# Reshaping a minibinder against a sugar phosphate isomerase

A leucine on the surface of the target, a sugar phosphate isomerase from Actinomycetes, lies where both helices of a 71-residue minibinder can reach it. Around it spreads a hydrophobic patch bordered by charged residues.

Target sequence: MTGKGALGNGWSADEAARAKLLAGVSAAEIAELYRYGDTHEKLAILKALELEDIEQAVGSHGTALIEDAIRTNDQRLLAAALGPYATKHLSRTAFRQAVLKCVFAGVPLAAVDGLPERADDELRRMMADFAAERRAAGRSVPVDLQPYLEG

Starting binder: MRNYDLSGVPDMTLEEALALFEELEDDYFETKEEIYARDDSEENSREFVRETRKYWKHIGEMFDRYFANNQ

In silico complex, binder last:
């Protein structure tokens, strides 16, 4: 349990340790822990949403936590919000908006769970508009956008 | 609750942090069982949240010392 690569899913050791304490914690208690948690504590909760027991405990109520994280300017919280739980529970509209925020914020698109499968025509059009705006301004287009522009 | 104050402990290996975490985890789940053995009150739920946050802060202190060594 050392460093991000050792966890195989982008977890740091402190996040994994904190997530283990969430076993058997109710949805309401998880929400309170998130509300008052610091960034590292919030990251632990957001990443824990992919764990079957935690997903079952929160049900769809975890979308409020995800949406709070998406509203921040913290790249780590934004990336953690867009894991497997978000793939299952975010609406298409919310997902598209969150992905565009990743693009604007510089969060690598590889961090977004399920993006190749969920990038519909509307999202691809939005990405193409972003790329065109950057080119018109004489700015580079993030290289990780290219696969989504080819269609 | 055991005292997990790490003030004065400048460095910690991953192995030391994991060993201390195992003790903390056992103590945490004992504390959880004690709180919920009383009843299902809102007061006990708030106490549980406060206790969890204390354990989470100790986890942060453990791994901050580890991370300071292994940046």
């Amino acid at each position: 349990m050392t460093g991000k690569g050792a966890l195989g899913n982008g977890w740091s050791a402190d996040e994994a340790a904190r997530a283990k304490l969430l076993a058997g914690v109710s949805a309401a208690e998880i929400a309170e822990l998130y509300r008052y948690g610091d960034t590292h504590e919030k990251l632990a909760i957001l990443k824990a949403l992919e764990l079957e027991d935690i997903e079952q405990a929160v049900g769809s109520h975890g979308t409020a936590l995800i949406e709070d994280a998406i509203r921040t300017n913290d790249q780590r919280l934004l990336a953690a919000a867009l894991g497997p739980y978000a793939t299952k529970h975010l609406s298409r509209t919310a997902f598209r908006q969150a992905v565009l925020k990743c693009v604007f914020a510089g969060v690598p698109l590889a961090a977004v769970d399920g993006l190749p499968e969920r990038a519909d025509d509307e999202l691809r059009r939005m990405m193409a508009d972003f790329a065109a705006e950057r080119r018109a301004a004489g700015r580079s287009v993030p290289v990780d956008l290219q696969p989504y522009l080819e269609g | 609750m055991r005292n997990y104050d790490l003030s004065g402990v400048p460095d910690m290996t991953l192995e030391e942090a994991l060993a201390l975490f195992e003790e903390l985890e056992d103590d945490y789940f004992e504390t959880k069982e004690e709180i919920y053995a009383r009843d299902d009150s809102e007061e006990n739920s708030r106490e549980f949240v406060r206790e969890t946050r204390k354990y989470w802060k100790h986890i942060g202190e453990m791994f901050d010392r580890y991370f300071a060594n292994n940046q």

All structures and outcomes here are computed rather than measured, so read each binding effect as a prediction.

Binder helix 1 runs past that leucine, target L21, while helix 2 spans the site from target E29 to A13. Each variant is built on the working design, the best so far, and its substitutions are kept only if it improves on that design. Residues belong to the binder unless marked as the target's.

## 1. G60L + F63V + Y66D

The predicted binding verdict on G60L + F63V + Y66D is strongly unfavorable. No reliable bound arrangement emerges. F63 had covered target A13, D14 and A17, and G60 lay just beside target R18. Valine may cover too little and leucine may crowd the interface, but their effects cannot be separated.

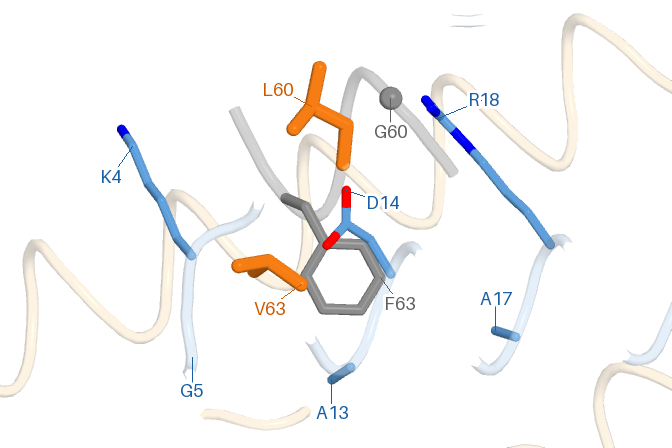
F63V and G60L near target A13, D14, A17 and R18, with old side chains gray, new ones orange and target residues blue. Here and below, any dashes link polar atoms that lie close in one sampled model; the text counts only contacts that most of the models share.

## 2. W56L + Y66Q

The modeled affinity of W56L + Y66Q comes out about even with the working design. Leucine keeps tryptophan's contacts with target R18 and E41 but no longer reaches target L22, L33 or I45, suggesting that a smaller hydrophobic group can serve here. Position 66 stays off the interface.

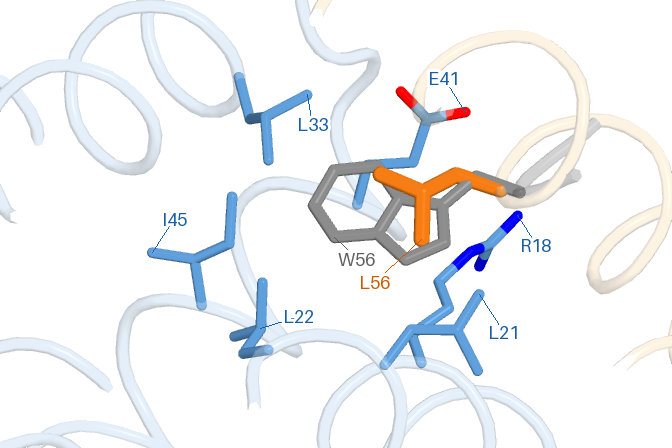
W56L among target R18, L22, L33, E41 and I45.

## 3. F29L + K57V + F63E

For F29L + K57V + F63E, the computed change in binding is a large decrease. Valine forfeits K57's salt bridges to target D38 and E41, leucine loses F29's packing on target L21 and A23, and the binder shifts. E63 also puts negative charge beside target D14, where repulsion is likely.

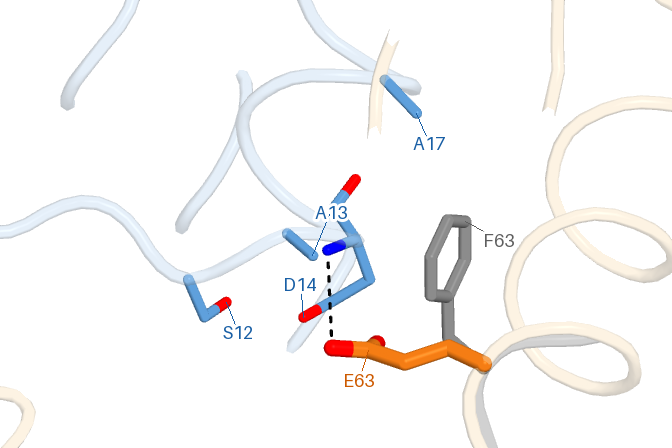
F63E beside target A13, D14 and A17.

## 4. F21E + F29V

With F21E + F29V, predicted affinity is lower than the working design's. In helix 1, E21 gains a salt bridge to target K20, but both positions lose contact with target L21. The ion pair may not repay the lost hydrophobic burial.

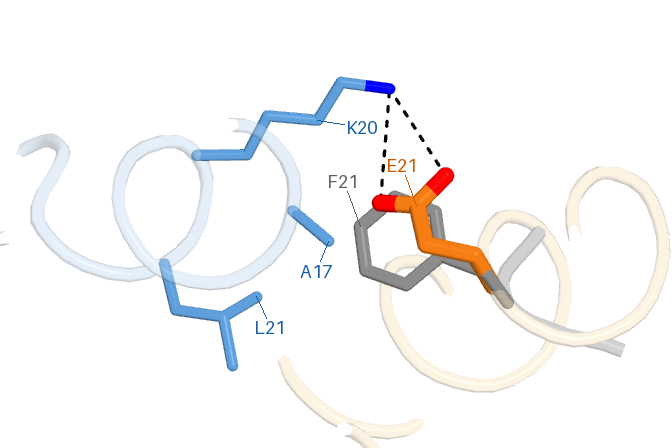
F21E beside target A17, K20 and L21.

## 5. L18F + Y28K + T52Y

Our model suggests that L18F + Y28K + T52Y greatly hinders recognition of the target. Lysine loses Y28's packing and hydrogen bond with target L21. Y52 picks up similar contacts and F18 reaches target A16 and K20, yet the binder shifts and E25's salt bridge to target K20 breaks. New contacts need not mean a better fit.

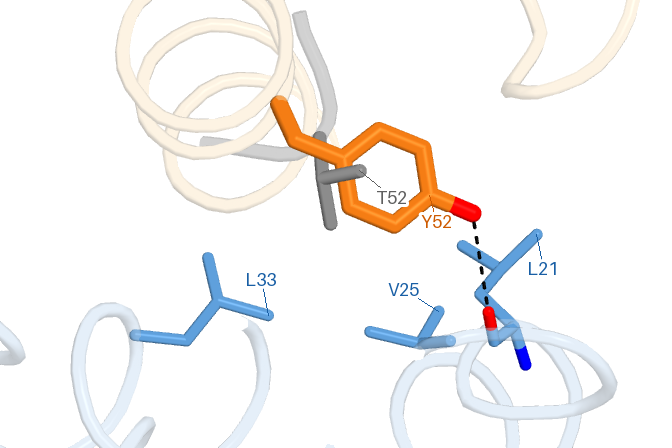
T52Y among target L21, V25 and L33.

## 6. L14E + F48L + W56F

Looking at L14E + F48L + W56F, the predicted binding verdict is favorable. F56 retains target R18, L33 and E41, trading target L22 and I45 for L21, and its compact ring may fit this patch better. However, the other substitutions could contribute: L48 keeps target E29 while releasing target V25, and E14 grazes target T2. All three enter the working design.

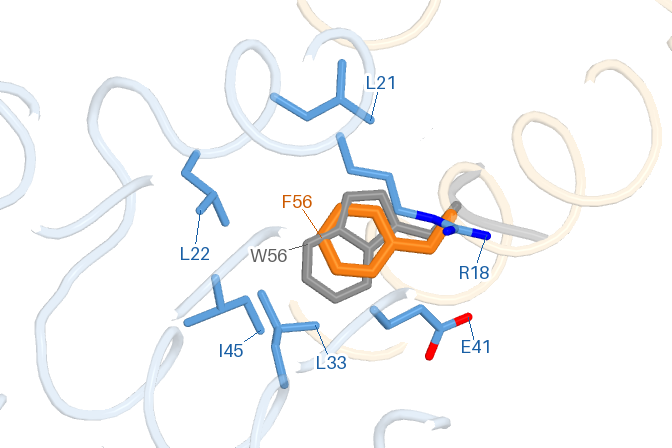
W56F among target R18, L21, L22, L33, E41 and I45.

## 7. F56Q + G60K + F63N

The computed affinity of F56Q + G60K + F63N falls far behind the working design's. The binder finds no convincing placement. Polar amides replace two packing rings on helix 2, and lysine adds positive charge near target R18; either change could be costly.

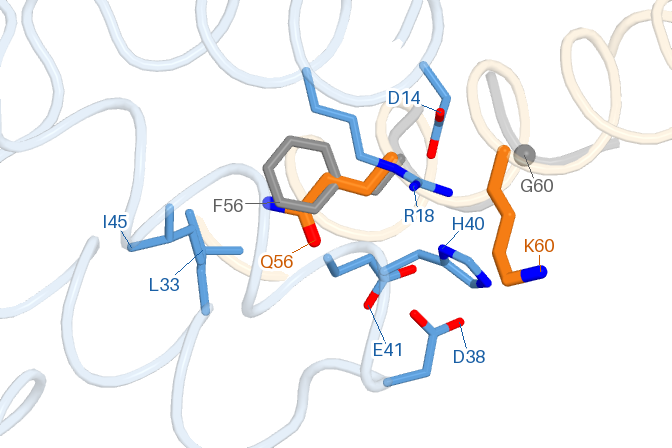
F56Q and G60K, overlaid on the earlier pose, near target D14, R18, L33 and E41.

## 8. E23G + F29M + R53L

For E23G + F29M + R53L, essentially no change in binding is predicted. M29 only brushes target K20 and L21, while L53 keeps target L33 but gives up arginine's packing and hydrogen bond with target Y36. Those lost contacts appear dispensable here. Position 23 remains outside the interface.

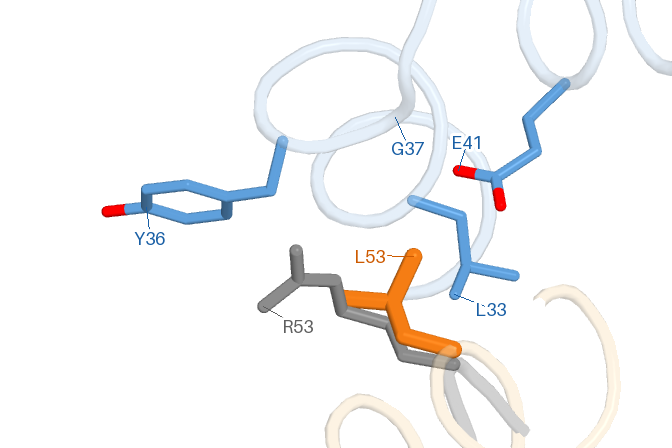
R53L near target L33 and Y36.

## 9. E25L + Y28R + K57H

With E25L + Y28R + K57H, expected affinity is far lower. The complex becomes too uncertain to assign new contacts. Previously, E25 met target K20, Y28 held target L21, and K57 paired with target D38 and E41. Histidine, being mostly neutral, is probably a poor replacement beside those acids, though the loss of tyrosine may matter as much.

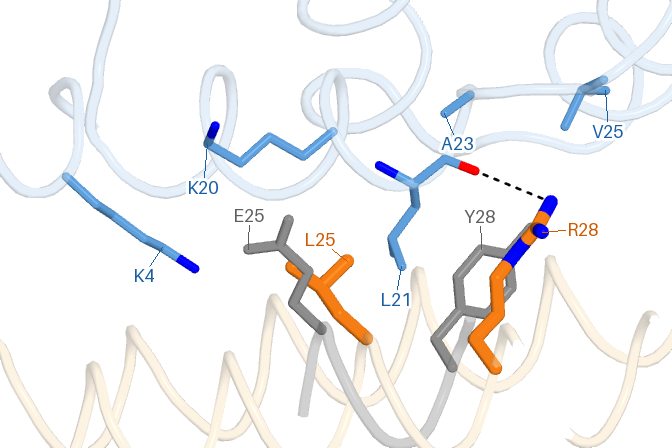
Y28R and E25L near target K20, L21 and A23.

## 10. E14K + F21Y + E25A

Our model suggests that E14K + F21Y + E25A leaves recognition about the same. Y21 hydrogen-bonds to the backbone of target A17 and rests against target K20, which position 25 no longer reaches. Gain and loss may cancel. K14 makes no lasting contact.

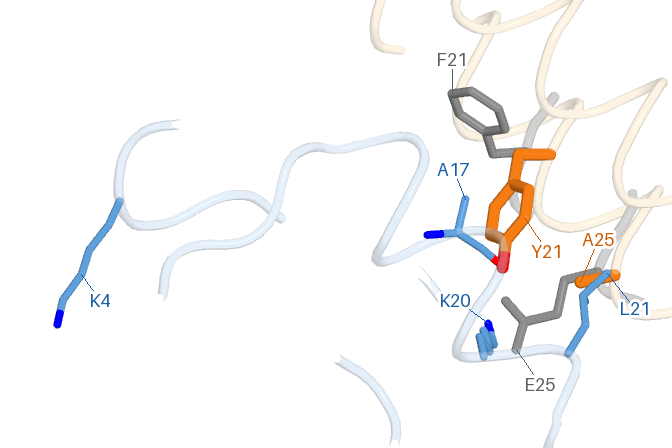
F21Y and E25A beside target A17, K20 and L21.

## 11. L18Y + F21R + F63E

The modeled binding verdict on L18Y + F21R + F63E is strongly unfavorable. No dependable binding mode remains. Judging from the earlier structure, R21 would sit near target K20 and E63 near target D14, each replacing an aromatic contact with possible repulsion.

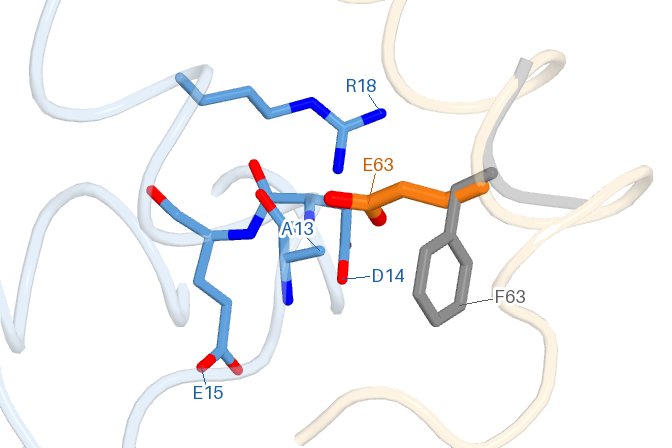
F63E, overlaid on the earlier pose, near target A13, D14 and E15.

## 12. L18S + Y28L + F56G

Set against the working design, L18S + Y28L + F56G comes out far behind in predicted affinity. Its position on the target is unresolved. Glycine removes the ring that lay among target R18, L21, L33 and E41, probably leaving a cavity, and leucine cannot supply Y28's hydrogen bond to the target backbone.

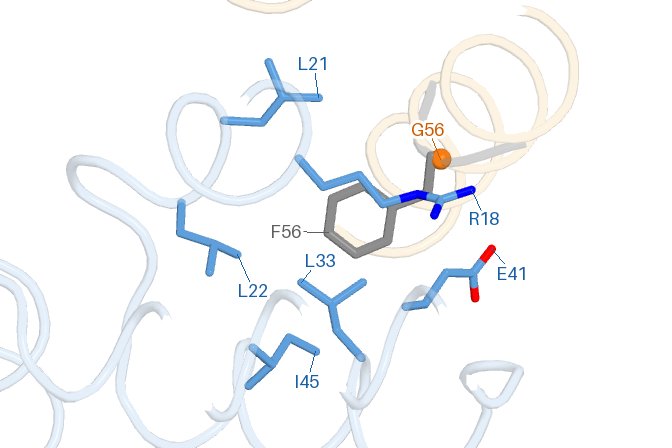
F56G, overlaid on the earlier pose, among target R18, L21, L33 and E41.

## 13. A17L + K32R + D39G

For A17L + K32R + D39G, the computed change in binding is an increase. R32 preserves lysine's hydrogen bonds to the backbone of target L21 and A23, while L17 and loop residue G39 make no persistent contact. Elsewhere, F21 regains target K20 and L21, but Y36 loses its bond to target E29. The contacts do not clearly explain the gain. All three substitutions carry forward.

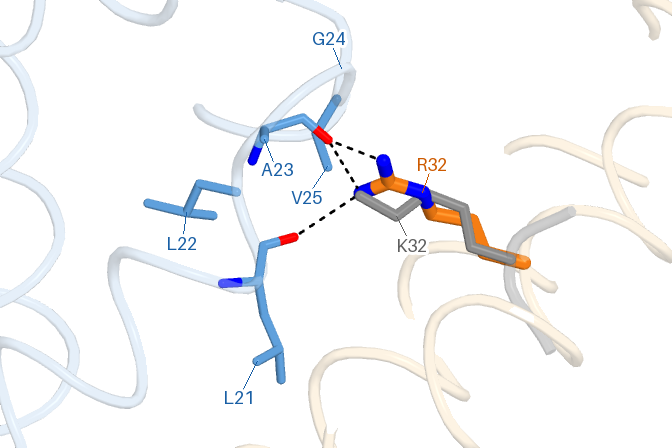
K32R beside target L21, A23, G24 and V25.

## 14. T52M + H58V

With T52M + H58V, predicted affinity is higher than the working design's. Threonine touched only target L33, whereas methionine also reaches target L21 and V25. Its flexible, nonpolar chain plausibly fills this patch better, although V58, which stays off the target, could help indirectly. Both substitutions are kept.

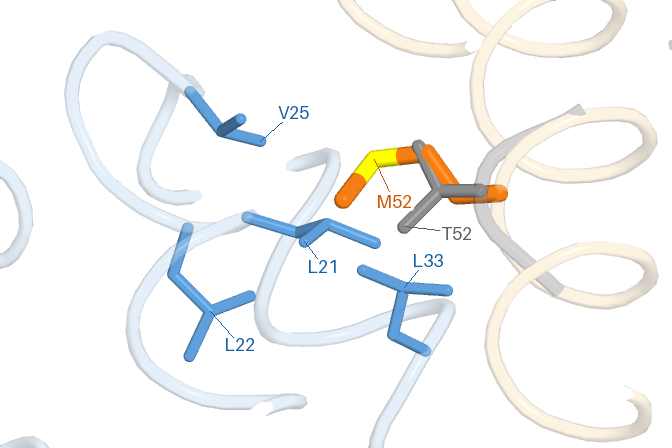
T52M among target L21, V25 and L33.

## 15. R2K + E30R + R32Q

Our model suggests that R2K + E30R + R32Q has little effect on recognition. Glutamine keeps the hydrogen bond to the backbone of target A23 and drops the one to target L21, so position 32 may not need a charge. Positions 2 and 30 remain uninvolved at the interface.

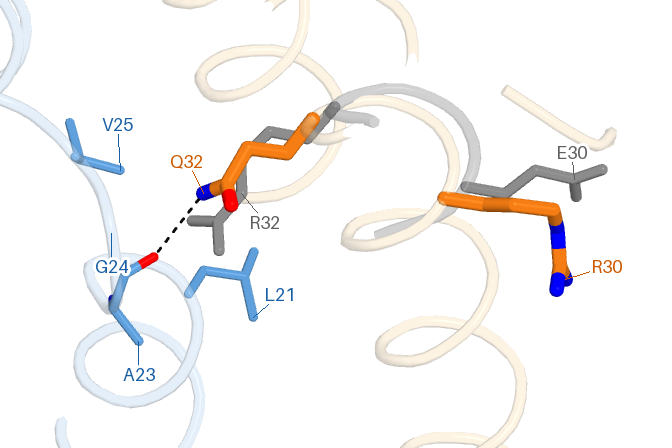
R32Q and E30R with target L21, A23 and G24.

## 16. R32K + F56N + I59L

Looking at R32K + F56N + I59L, the predicted binding verdict is strongly unfavorable. The binder cannot be placed with confidence. Lysine served at position 32 earlier, so suspicion falls on polar N56 in a hydrophobic site, or on reshaping I59, which had fitted against target D14, A17, R18 and L21.

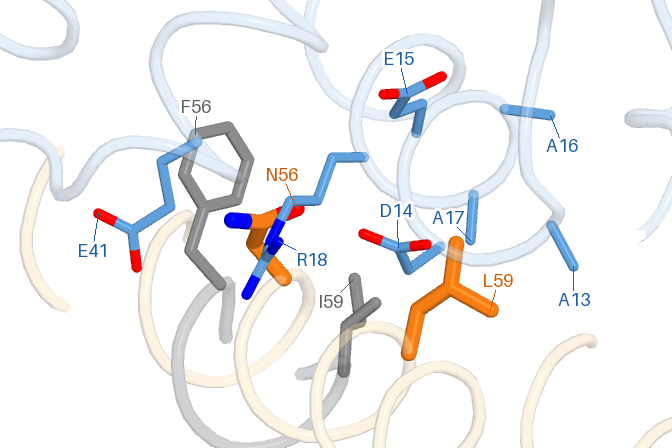
F56N and I59L, overlaid on the earlier pose, near target D14, A17, R18 and E41.

## 17. F21E + E25D

The computed affinity of F21E + E25D comes out roughly even. F21's packing on target A17, K20 and L21 disappears, but both acids form salt bridges with target K20, which may compensate. F21E fared worse alongside F29V, so that partner or the earlier background may explain the difference.

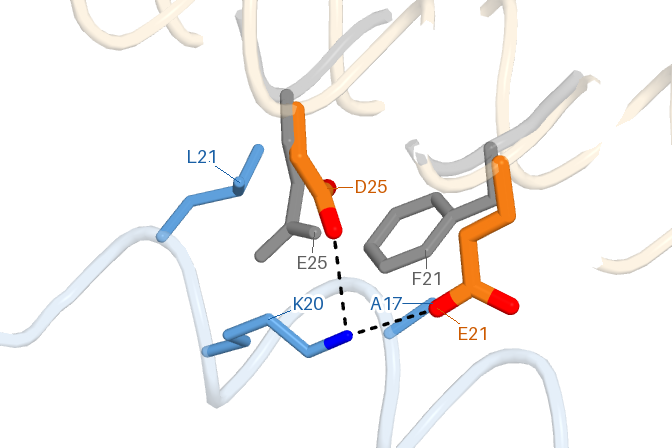
F21E and E25D beside target A17, K20 and L21.

## 18. S45H + L48E + M52I

For S45H + L48E + M52I, predicted binding is essentially unchanged. Isoleucine retains target V25 and L33 while losing target L21, and histidine preserves serine's hydrogen bond to target E29. E48 brings a like charge near that same glutamate, which seems tolerable in this combination.

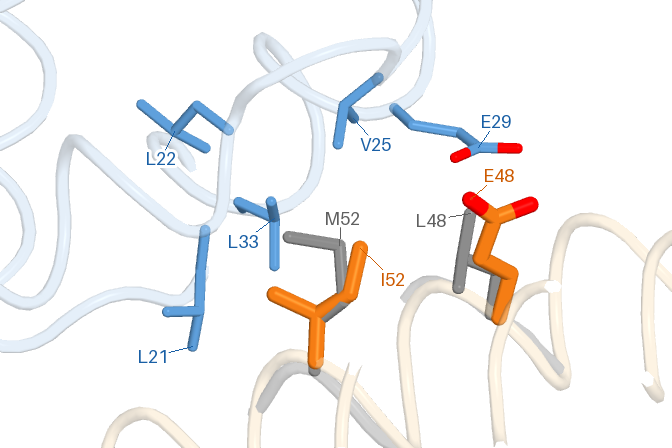
M52I and L48E near target L21, V25, E29 and L33.

## 19. F21M + R32V + M52F

With F21M + R32V + M52F, modeled affinity is far lower. No trustworthy complex forms in the model. Valine cannot make R32's hydrogen bonds to the target backbone, and position 21 loses its ring. Rigid F52 may also crowd target L21, V25 and L33, consistent with the earlier tyrosine variant.

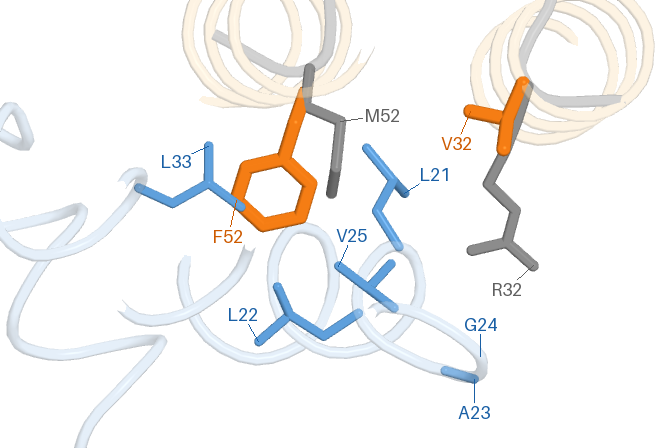
M52F and R32V, overlaid on the earlier pose, near target L21, A23, V25 and L33.

## The resulting design

The best design is variant 14, which carries L14E + A17L + K32R + D39G + F48L + T52M + W56F + H58V. Its interface is modeled with confidence, and it is predicted to bind far better than the starting binder.

Final sequence: MRNYDLSGVPDMTEEELLALFEELEDDYFETREEIYARGDSEENSRELVREMRKYFKVIGEMFDRYFANNQ

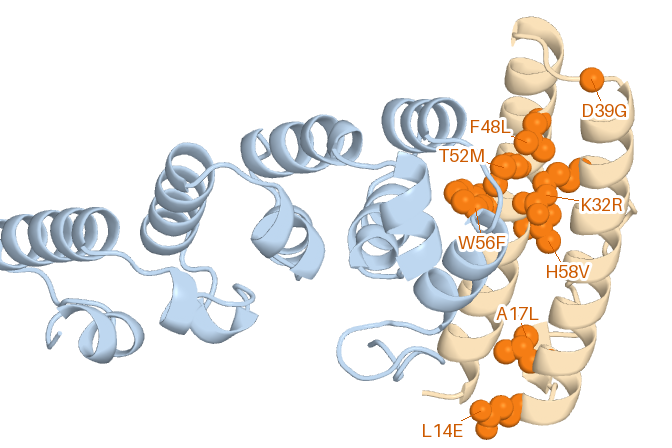
The final complex, with the target pale blue, the binder pale orange and side chains that differ from the start as orange spheres.

## What this target wants from a binder

The predictions favor a hydrophobic face on helix 2: phenylalanine at 56 against target R18, L21 and L33, methionine at 52 over target V25 and L33, and I59 and F63 along target D14 and A17. Leucine at 56 and isoleucine at 52 appear tolerable.

Around this core, they favor Y28 on target L21, a hydrogen-bond donor at 32 for the backbone of target A23, and a positive charge at 57 for target D38 and E41. Near target K20, position 21 accepts an aromatic ring or, in some settings, an acid.

Because substitutions came in groups, these individual preferences are inferences. With that caution, the predictions argue against polar residues or glycine at 56, small or acidic residues at 63, aromatic rings at 52, bulky residues at 60, and replacing Y28 or K57.